# Nanobody substitutions against a glutaredoxin family protein

The target, a glutaredoxin family protein: MADKNVTVYSTQTCPYCKMVKEFLKENGVAFKEVDVAADPKEAEALVARTGQMGVPQIDIDGDVVVGFDKDKLKKKLGL

The starting nanobody, numbered sequentially: EVQLVESGGGLVQAGGSLRLSCVASGISVDDMAVAWYRQPPGNERDWVATIDLDTINYADSVKGRFTVSRDNAKNTLYLQMNSLEPEDTATYYCWDINSFIWGQGTLVTVSS

Predicted structure:
């Protein structure tokens, strides 16, 4: 099983971010969290990479899924 | 349908003040994580400020001059801009980070 470096970009009030985190936990996927409202420099770096400010965005080994897209997440995570 | 409408832009002399409004409909401002962005003429969008619950952050270029706030009764977010400089000239947007919704923008022009 290949290790993945997974980062979830979220806010405290984001319901889909909560759903993404629950999905990853249910599938045994370790992840880091970045609160884009609390960490503006990380938010700026994310927008520069993806062109999108909104959350959730899920960085999987440098490949970003925008939004809670379960099918894309499964594919990229090998689930 | 969620909508964000910015207003309050205009022409102001350097050193002046403006207050921008972002009126939300279809969503409560309590449920929003709002970022203010600006796009200077001919340049890319720059982050200005973010407000999420009690967490408020400002870009270094505006810290101490701009203040973001929320009026729940009017379902409106404000960006108070003081000590304006010509470099603050841009179209200002409010954005709900949680829902990927942009406003249409309001133009601020600061003359020297």
């Amino acid at each position: 099983m290949a290790d993945k470096n997974v980062t979830v970009y979220s806010t405290q009030t984001c319901p889909y971010c909560k759903m993404v985190k629950e999905f990853l936990k249910e599938n045994g996927v370790a992840f880091k969290e970045v609160d884009v409202a609390a960490d503006p420099k990380e938010a700026e770096a994310l927008v520069a990479r993806t062109g999108q400010m909104g959350v959730p965005q899920i960085d999987i080994d440098g490949d970003v899924v925008v939004g809670f897209d379960k099918d894309k997440l499964k594919k990229k995570l090998g689930l | 349908e969620v909508q964000l409408v910015e207003s309050g832009g205009g022409l102001v002399q350097a050193g002046g003040s403006l207050r921008l409004s972002c009126v939300a409909s279809g969503i409560s401002v309590d449920d929003m994580a709002v970022a203010w962005y600006r796009q200077p003429p001919g340049n890319e969008r720059d982050w200005v400020a973010t407000i999420d619950l009690d967490t408020i952050n400002y870009a270094d270029s505006v810290k101490g001059r701009f203040t973001v706030s929320r009026d729940n009764a009017k379902n409106t977010l404000y960006l108070q801009m003081n000590s304006l400089e010509p470099e603050d000239t841009a179209t200002y947007y409010c954005w709900d980070i949680n829902s990927f919704i942009w406003g249409q923008g309001t133009l601020v022009t600061v003359s020297s």

Every structure and binding outcome here was computed, and nothing was measured.

## CDR2, CDR3 and the target's loops

The first mutant was Asp52Gly + Ile97Tyr. In CDR2, Asp52 hydrogen-bonded to the target's Thr13 and Gln12 backbone. In CDR3, Ile97 lay against target Met53, Gly54 and Val55, forming a backbone hydrogen bond with Val55. Binding probably deteriorated relative to the starting design, the initial reference. No reliable pose emerged, perhaps because glycine lacked the polar contacts or tyrosine was too bulky.

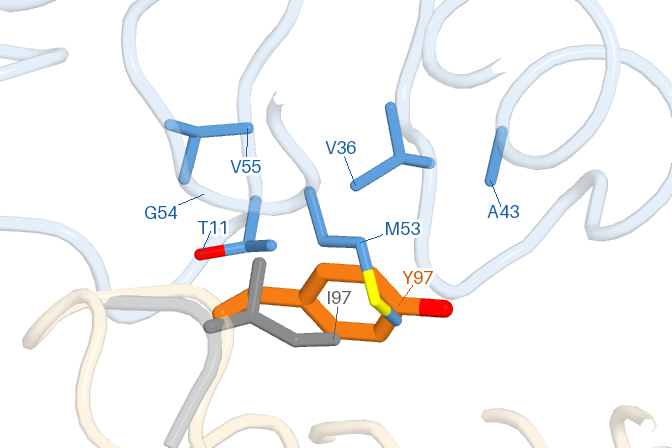
Ile97Tyr near target Met53, Gly54 and Val55, with the old side chain gray, the new one orange and target residues blue. Here and below, any dashes link polar atoms that lie close in one sampled model; only those that persist from model to model count as bonds in the text.

Thr55Ile + Ser99Asn changed a CDR2 residue touching target Ala38 and a CDR3 residue with no steady partner. Per the model, binding moved upward, and this mutant became the reference. Ile55 reached both Ala37 and Ala38, while Asn99 also found no lasting contact. A larger nonpolar side chain plausibly suited those alanines, though the substitutions were not tested separately.

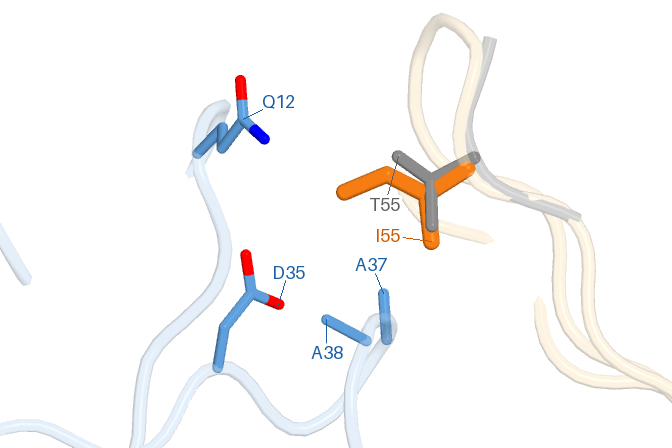
Thr55Ile beside target Ala37 and Ala38.

Asp52Leu replaced the aspartate that bonded to target Gln12 and Thr13 and sat near the like-charged Asp35. This binder was expected to bind far less avidly than the reference, and it had no dependable pose. Leucine is similar in size but its side chain cannot hydrogen-bond, suggesting that those bonds outweighed any repulsion from Asp35.

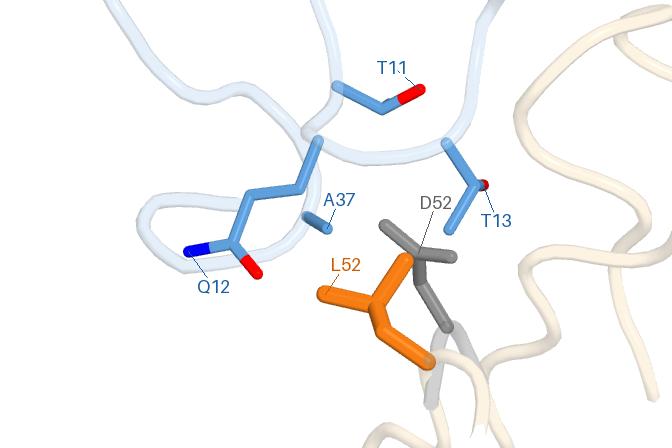
Asp52Leu beside target Thr11, Gln12, Thr13 and Ala37.

Leu53Val + Phe100Thr altered both loops. Leu53 rested on target Gln12 and Thr13, and Phe100 covered Gly54, Val55 and Val66. Predicted binding deteriorated sharply, and the placement became uncertain. Both replacements were smaller and branched near the backbone, so either could have fallen short of its partners.

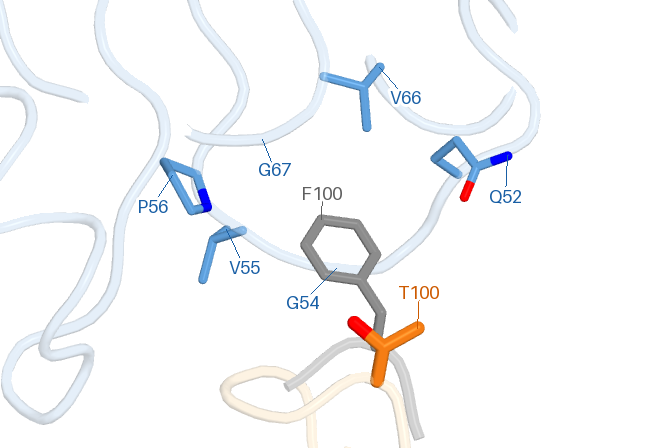
Phe100Thr near target Gly54, Val55 and Val66.

Thr50Asn + Asp52Ser changed neighbors in CDR2: Thr50 touched target Ala37, as did Asp52 alongside its hydrogen bonds. Modelled binding fell far below the reference, with no convincing pose. Serine may have been too short to replace aspartate's bonds, although Asn50 could also have contributed.

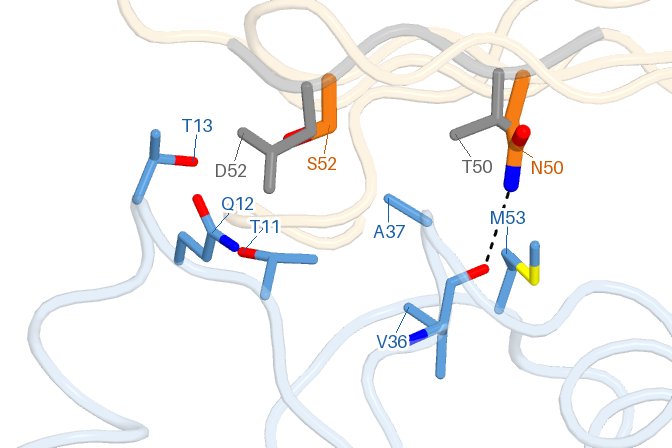
Thr50Asn + Asp52Ser near target Gln12, Thr13 and Ala37.

Asn57Arg replaced a CDR2 residue that hydrogen-bonded to the backbone of target Ala37 and leaned on the helix residue Pro40. The mutant was predicted to bind about as avidly as the reference, which stayed in place. Arginine kept the Pro40 contact and bonded to the Ala38 backbone instead, apparently an even trade.

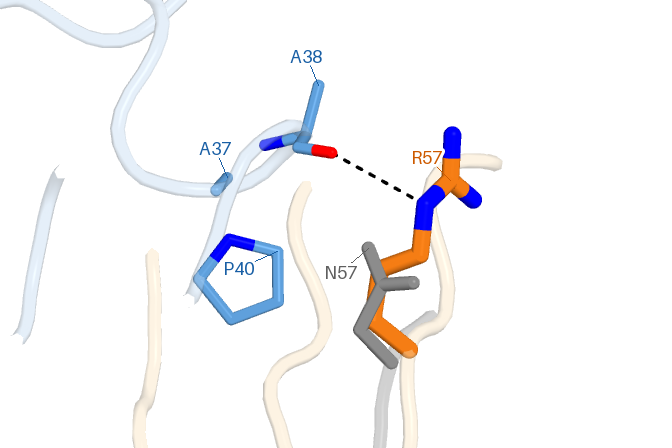
Asn57Arg beside target Ala37, Ala38 and Pro40.

## Position 100 and the surface around target Val55

Phe100Leu exchanged the aromatic ring that lay over target Gly54, Val55 and Val66. Binding probably deteriorated, and the model could not settle on a pose. Leucine remained hydrophobic, so its shorter reach or branched shape was the likelier problem.

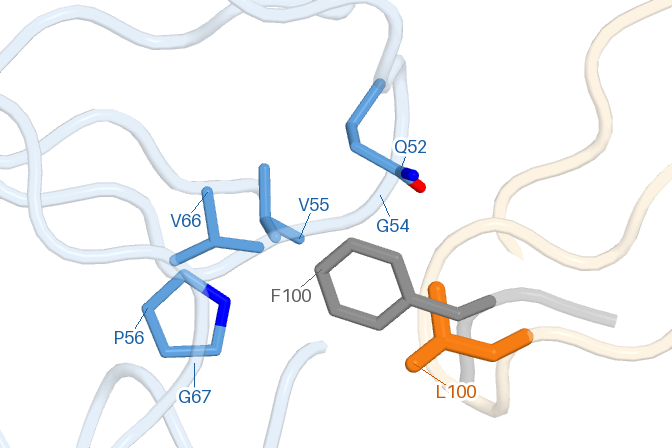
Phe100Leu near target Gly54, Val55 and Val66.

Ile55Thr + Phe100Met replaced the same ring and restored threonine where Ile55 touched target Ala37 and Ala38. Per the model, binding moved downward. Thr55 touched only Ala38, and Met100 kept Gly54 and Val55 but missed Val66. Thinner nonpolar contact at either site could have been responsible.

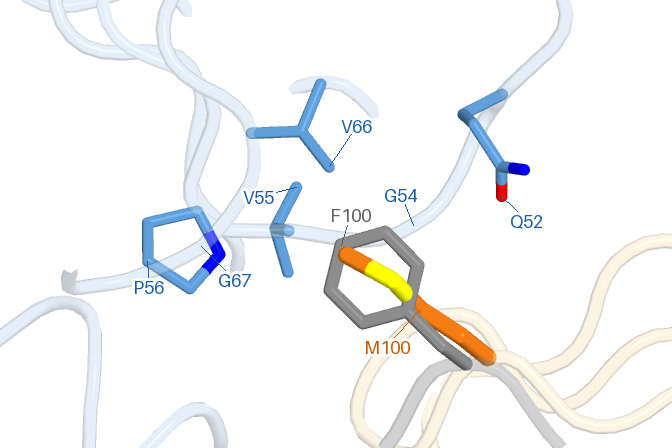
Phe100Met, from the Ile55Thr + Phe100Met mutant, near target Gly54, Val55 and Val66.

Ser28Asp + Phe100Met paired that methionine with a change in CDR1, where Ser28 had no steady target contact. This binder was expected to bind far more avidly and became the reference. Met100 touched target Gln52, Gly54 and Val55. The binder's Trp95 gained a hydrogen bond to the Met53 backbone and contact with Gly54, and framework Trp102 reached Met53, while Trp47 lost Glu44.

Flexible methionine may have let CDR3 settle closer. Yet it had also appeared in the previous mutant, which lacked Ile55 and Asp28, so it could not take sole credit. Asp28 made no steady contact that would explain a role.

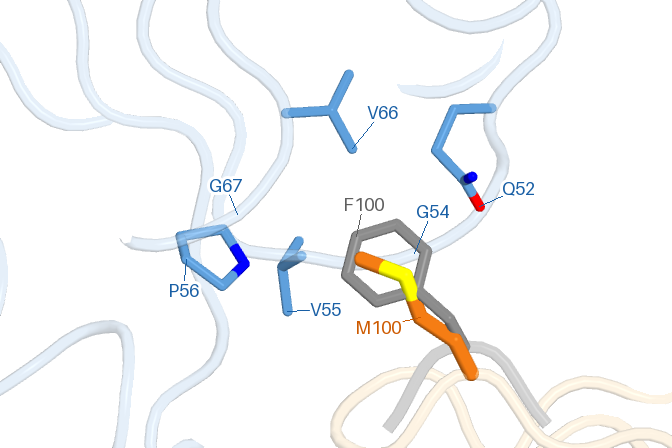
Phe100Met, from the Ser28Asp + Phe100Met mutant, near target Gln52, Gly54 and Val55.

## CDR2 against target Gln12, Thr13 and Ala37

Thr50Lys + Asp52Glu lengthened two side chains that touched target Ala37, with Asp52 also bonded to Gln12 and Thr13. Binding probably deteriorated greatly, and no trustworthy pose remained. The longer charged residues may have crowded a spot suited to short ones.

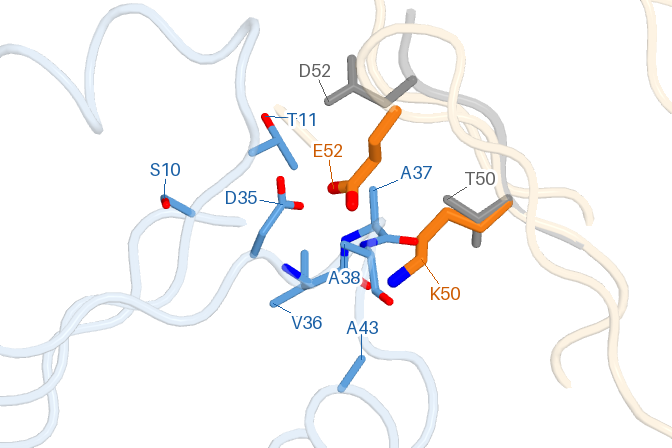
Thr50Lys + Asp52Glu, laid onto the earlier design's pose, near target Thr11, Asp35 and Ala37.

Met32Ile + Leu53Gly changed a CDR1 residue that only grazed target Thr13 and the leucine resting on Gln12 and Thr13. Modelled binding dropped steeply, leaving the pose unresolved. Losing the leucine side chain seemed the likelier cause, though Ile32 might have disturbed CDR1.

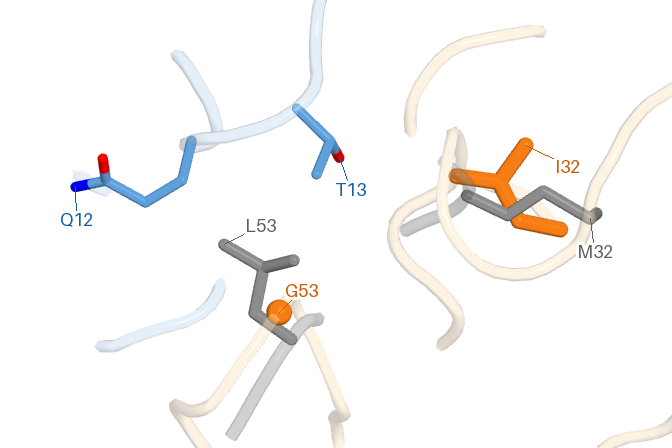
Met32Ile + Leu53Gly beside target Gln12 and Thr13.

Asp52Glu alone added one methylene to the side chain bonded to target Gln12 and Thr13. The binder was predicted to bind far less avidly than the reference, and could not be placed with confidence. Since the charge was unchanged, side-chain length evidently mattered here.

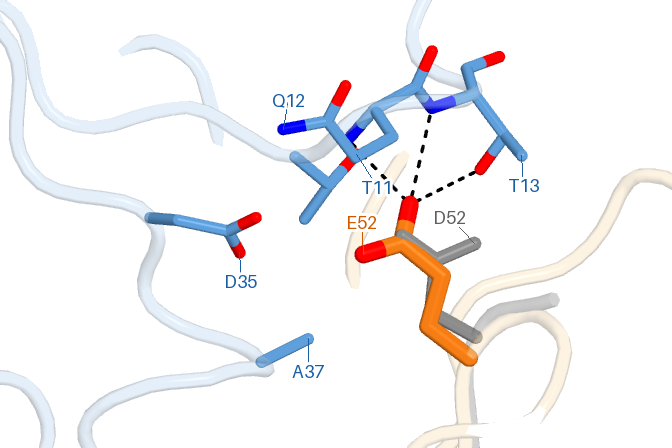
Asp52Glu near target Gln12, Thr13, Asp35 and Ala37.

Asp52Glu + Asn57Ala combined that extension with removal of the amide that bonded to the target's Ala37 backbone beside Pro40. Binding probably deteriorated severely, again without a reliable pose. Glutamate alone had done as much, so the effect of Ala57 could not be judged.

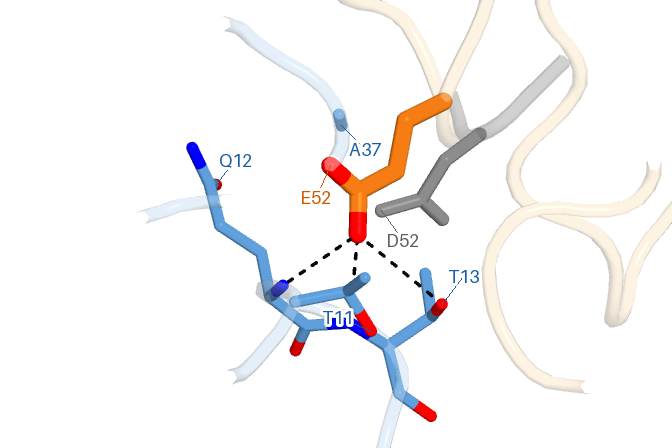
Asp52Glu, from the Asp52Glu + Asn57Ala mutant, near target Gln12, Thr13 and Ala37.

Asp52Glu + Ile55Thr paired the glutamate with a change to the isoleucine covering target Ala37 and Ala38. Per the model, binding moved far downward. This time there was a pose: Glu52 hydrogen-bonded to Thr13 and the Gln12 and Thr13 backbone, still near Asp35, while Thr55 had no steady contact. Making room for glutamate may have displaced the rest of CDR2, so hydrogen bonds alone did not appear sufficient.

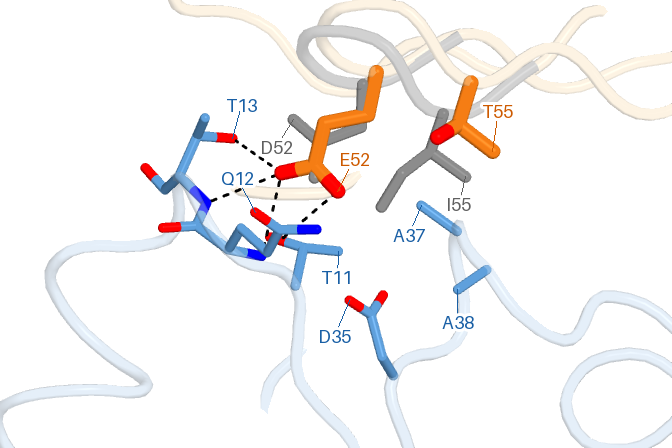
Asp52Glu + Ile55Thr near target Gln12, Thr13, Ala37 and Ala38.

## The target's Met53 patch and the CDR2 contacts

Thr50Ile + Met100Gly changed the threonine touching target Ala37 and the methionine lying over Gln52, Gly54 and Val55. This binder was expected to bind much less avidly than the reference. Ile50 added contact with Val36, but Gly100 had no steady partner. The binder also lost the Trp95 bond to Met53, the Ile97 contact with Gly54 and the Trp102 contact with Met53. That pattern suggested that Met100 helped seat its neighbors.

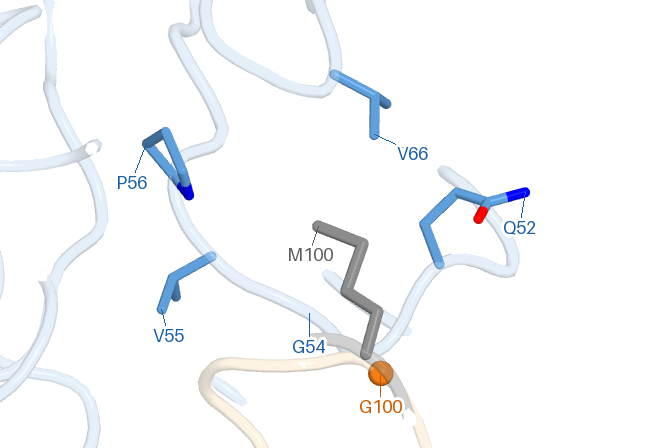
Met100Gly near target Gln52, Gly54 and Val55.

Trp95Phe replaced the CDR3 tryptophan that touched target Met53 and Gly54 and hydrogen-bonded to the Met53 backbone. Binding probably improved, making this mutant the reference. Phe95 kept both contacts without the hydrogen bond. The smaller ring may have fitted more comfortably, though the contacts alone did not explain the gain.

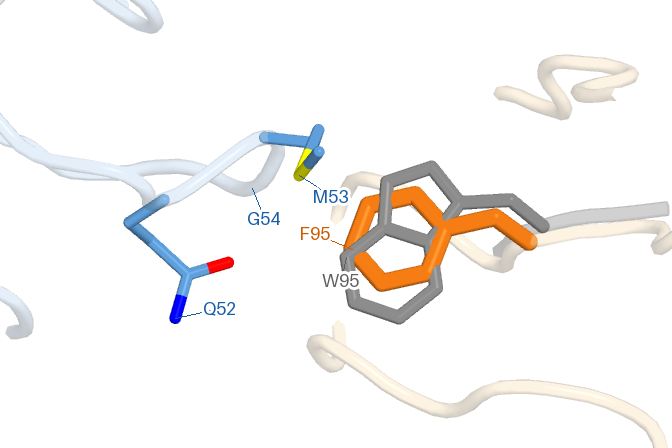
Trp95Phe beside target Gln52, Met53 and Gly54.

Leu53Glu put a charge where the binder's leucine rested on target Gln12 and Thr13. Modelled binding moved downward. Glu53 touched only Thr13, and neighboring Asp52 no longer nestled against that threonine. Leucine's nonpolar bulk probably covered this loop better than a carboxylate did.

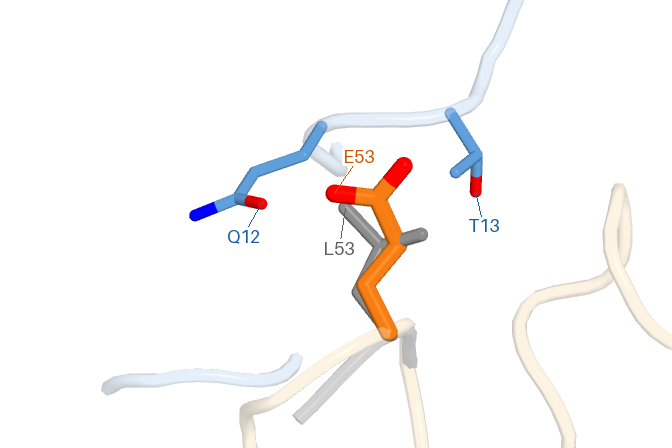
Leu53Glu beside target Gln12 and Thr13.

## What this target wants

The best design carried Ser28Asp + Thr55Ile + Trp95Phe + Ser99Asn + Phe100Met. It had a confidently modelled interface and was predicted to bind far better than the start.

Its sequence: EVQLVESGGGLVQAGGSLRLSCVASGIDVDDMAVAWYRQPPGNERDWVATIDLDIINYADSVKGRFTVSRDNAKNTLYLQMNSLEPEDTATYYCFDINNMIWGQGTLVTVSS

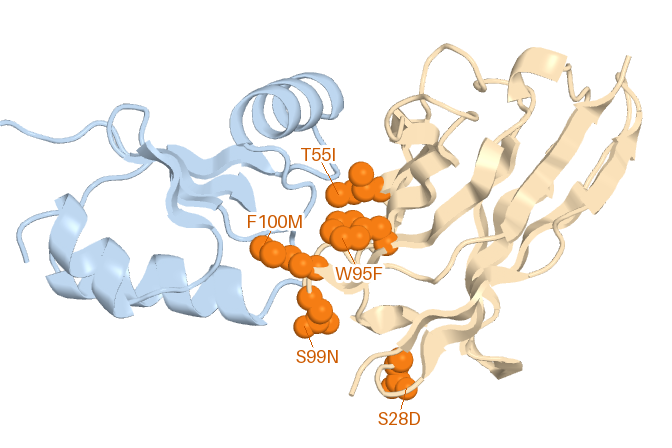
The final complex, with the target pale blue, the binder pale orange and side chains that differ from the start as orange spheres.

At the target's Thr11 to Cys14 loop, the predictions favored a short, precisely placed carboxylate, Asp52, with nonpolar Leu53 beside it. The binder's Asn98 also hydrogen-bonded to Thr11 and Thr13, but was never varied. Near target Ala37, Ala38 and Pro40, they favored keeping small Thr50 and hydrophobic Ile55, while position 57 accepted asparagine or arginine as a backbone hydrogen-bond partner.

Across target Gln52 to Val55 and Val66, the predictions favored hydrophobic coverage from Phe95, Ile97 and Met100, the last as part of a combination with Ile55 and Asp28. Framework Tyr37 and Trp102 added contact with Met53. The models argued against replacing Asp52, even with glutamate, against shrinking or charging Leu53, and against side chains shorter than methionine at position 100.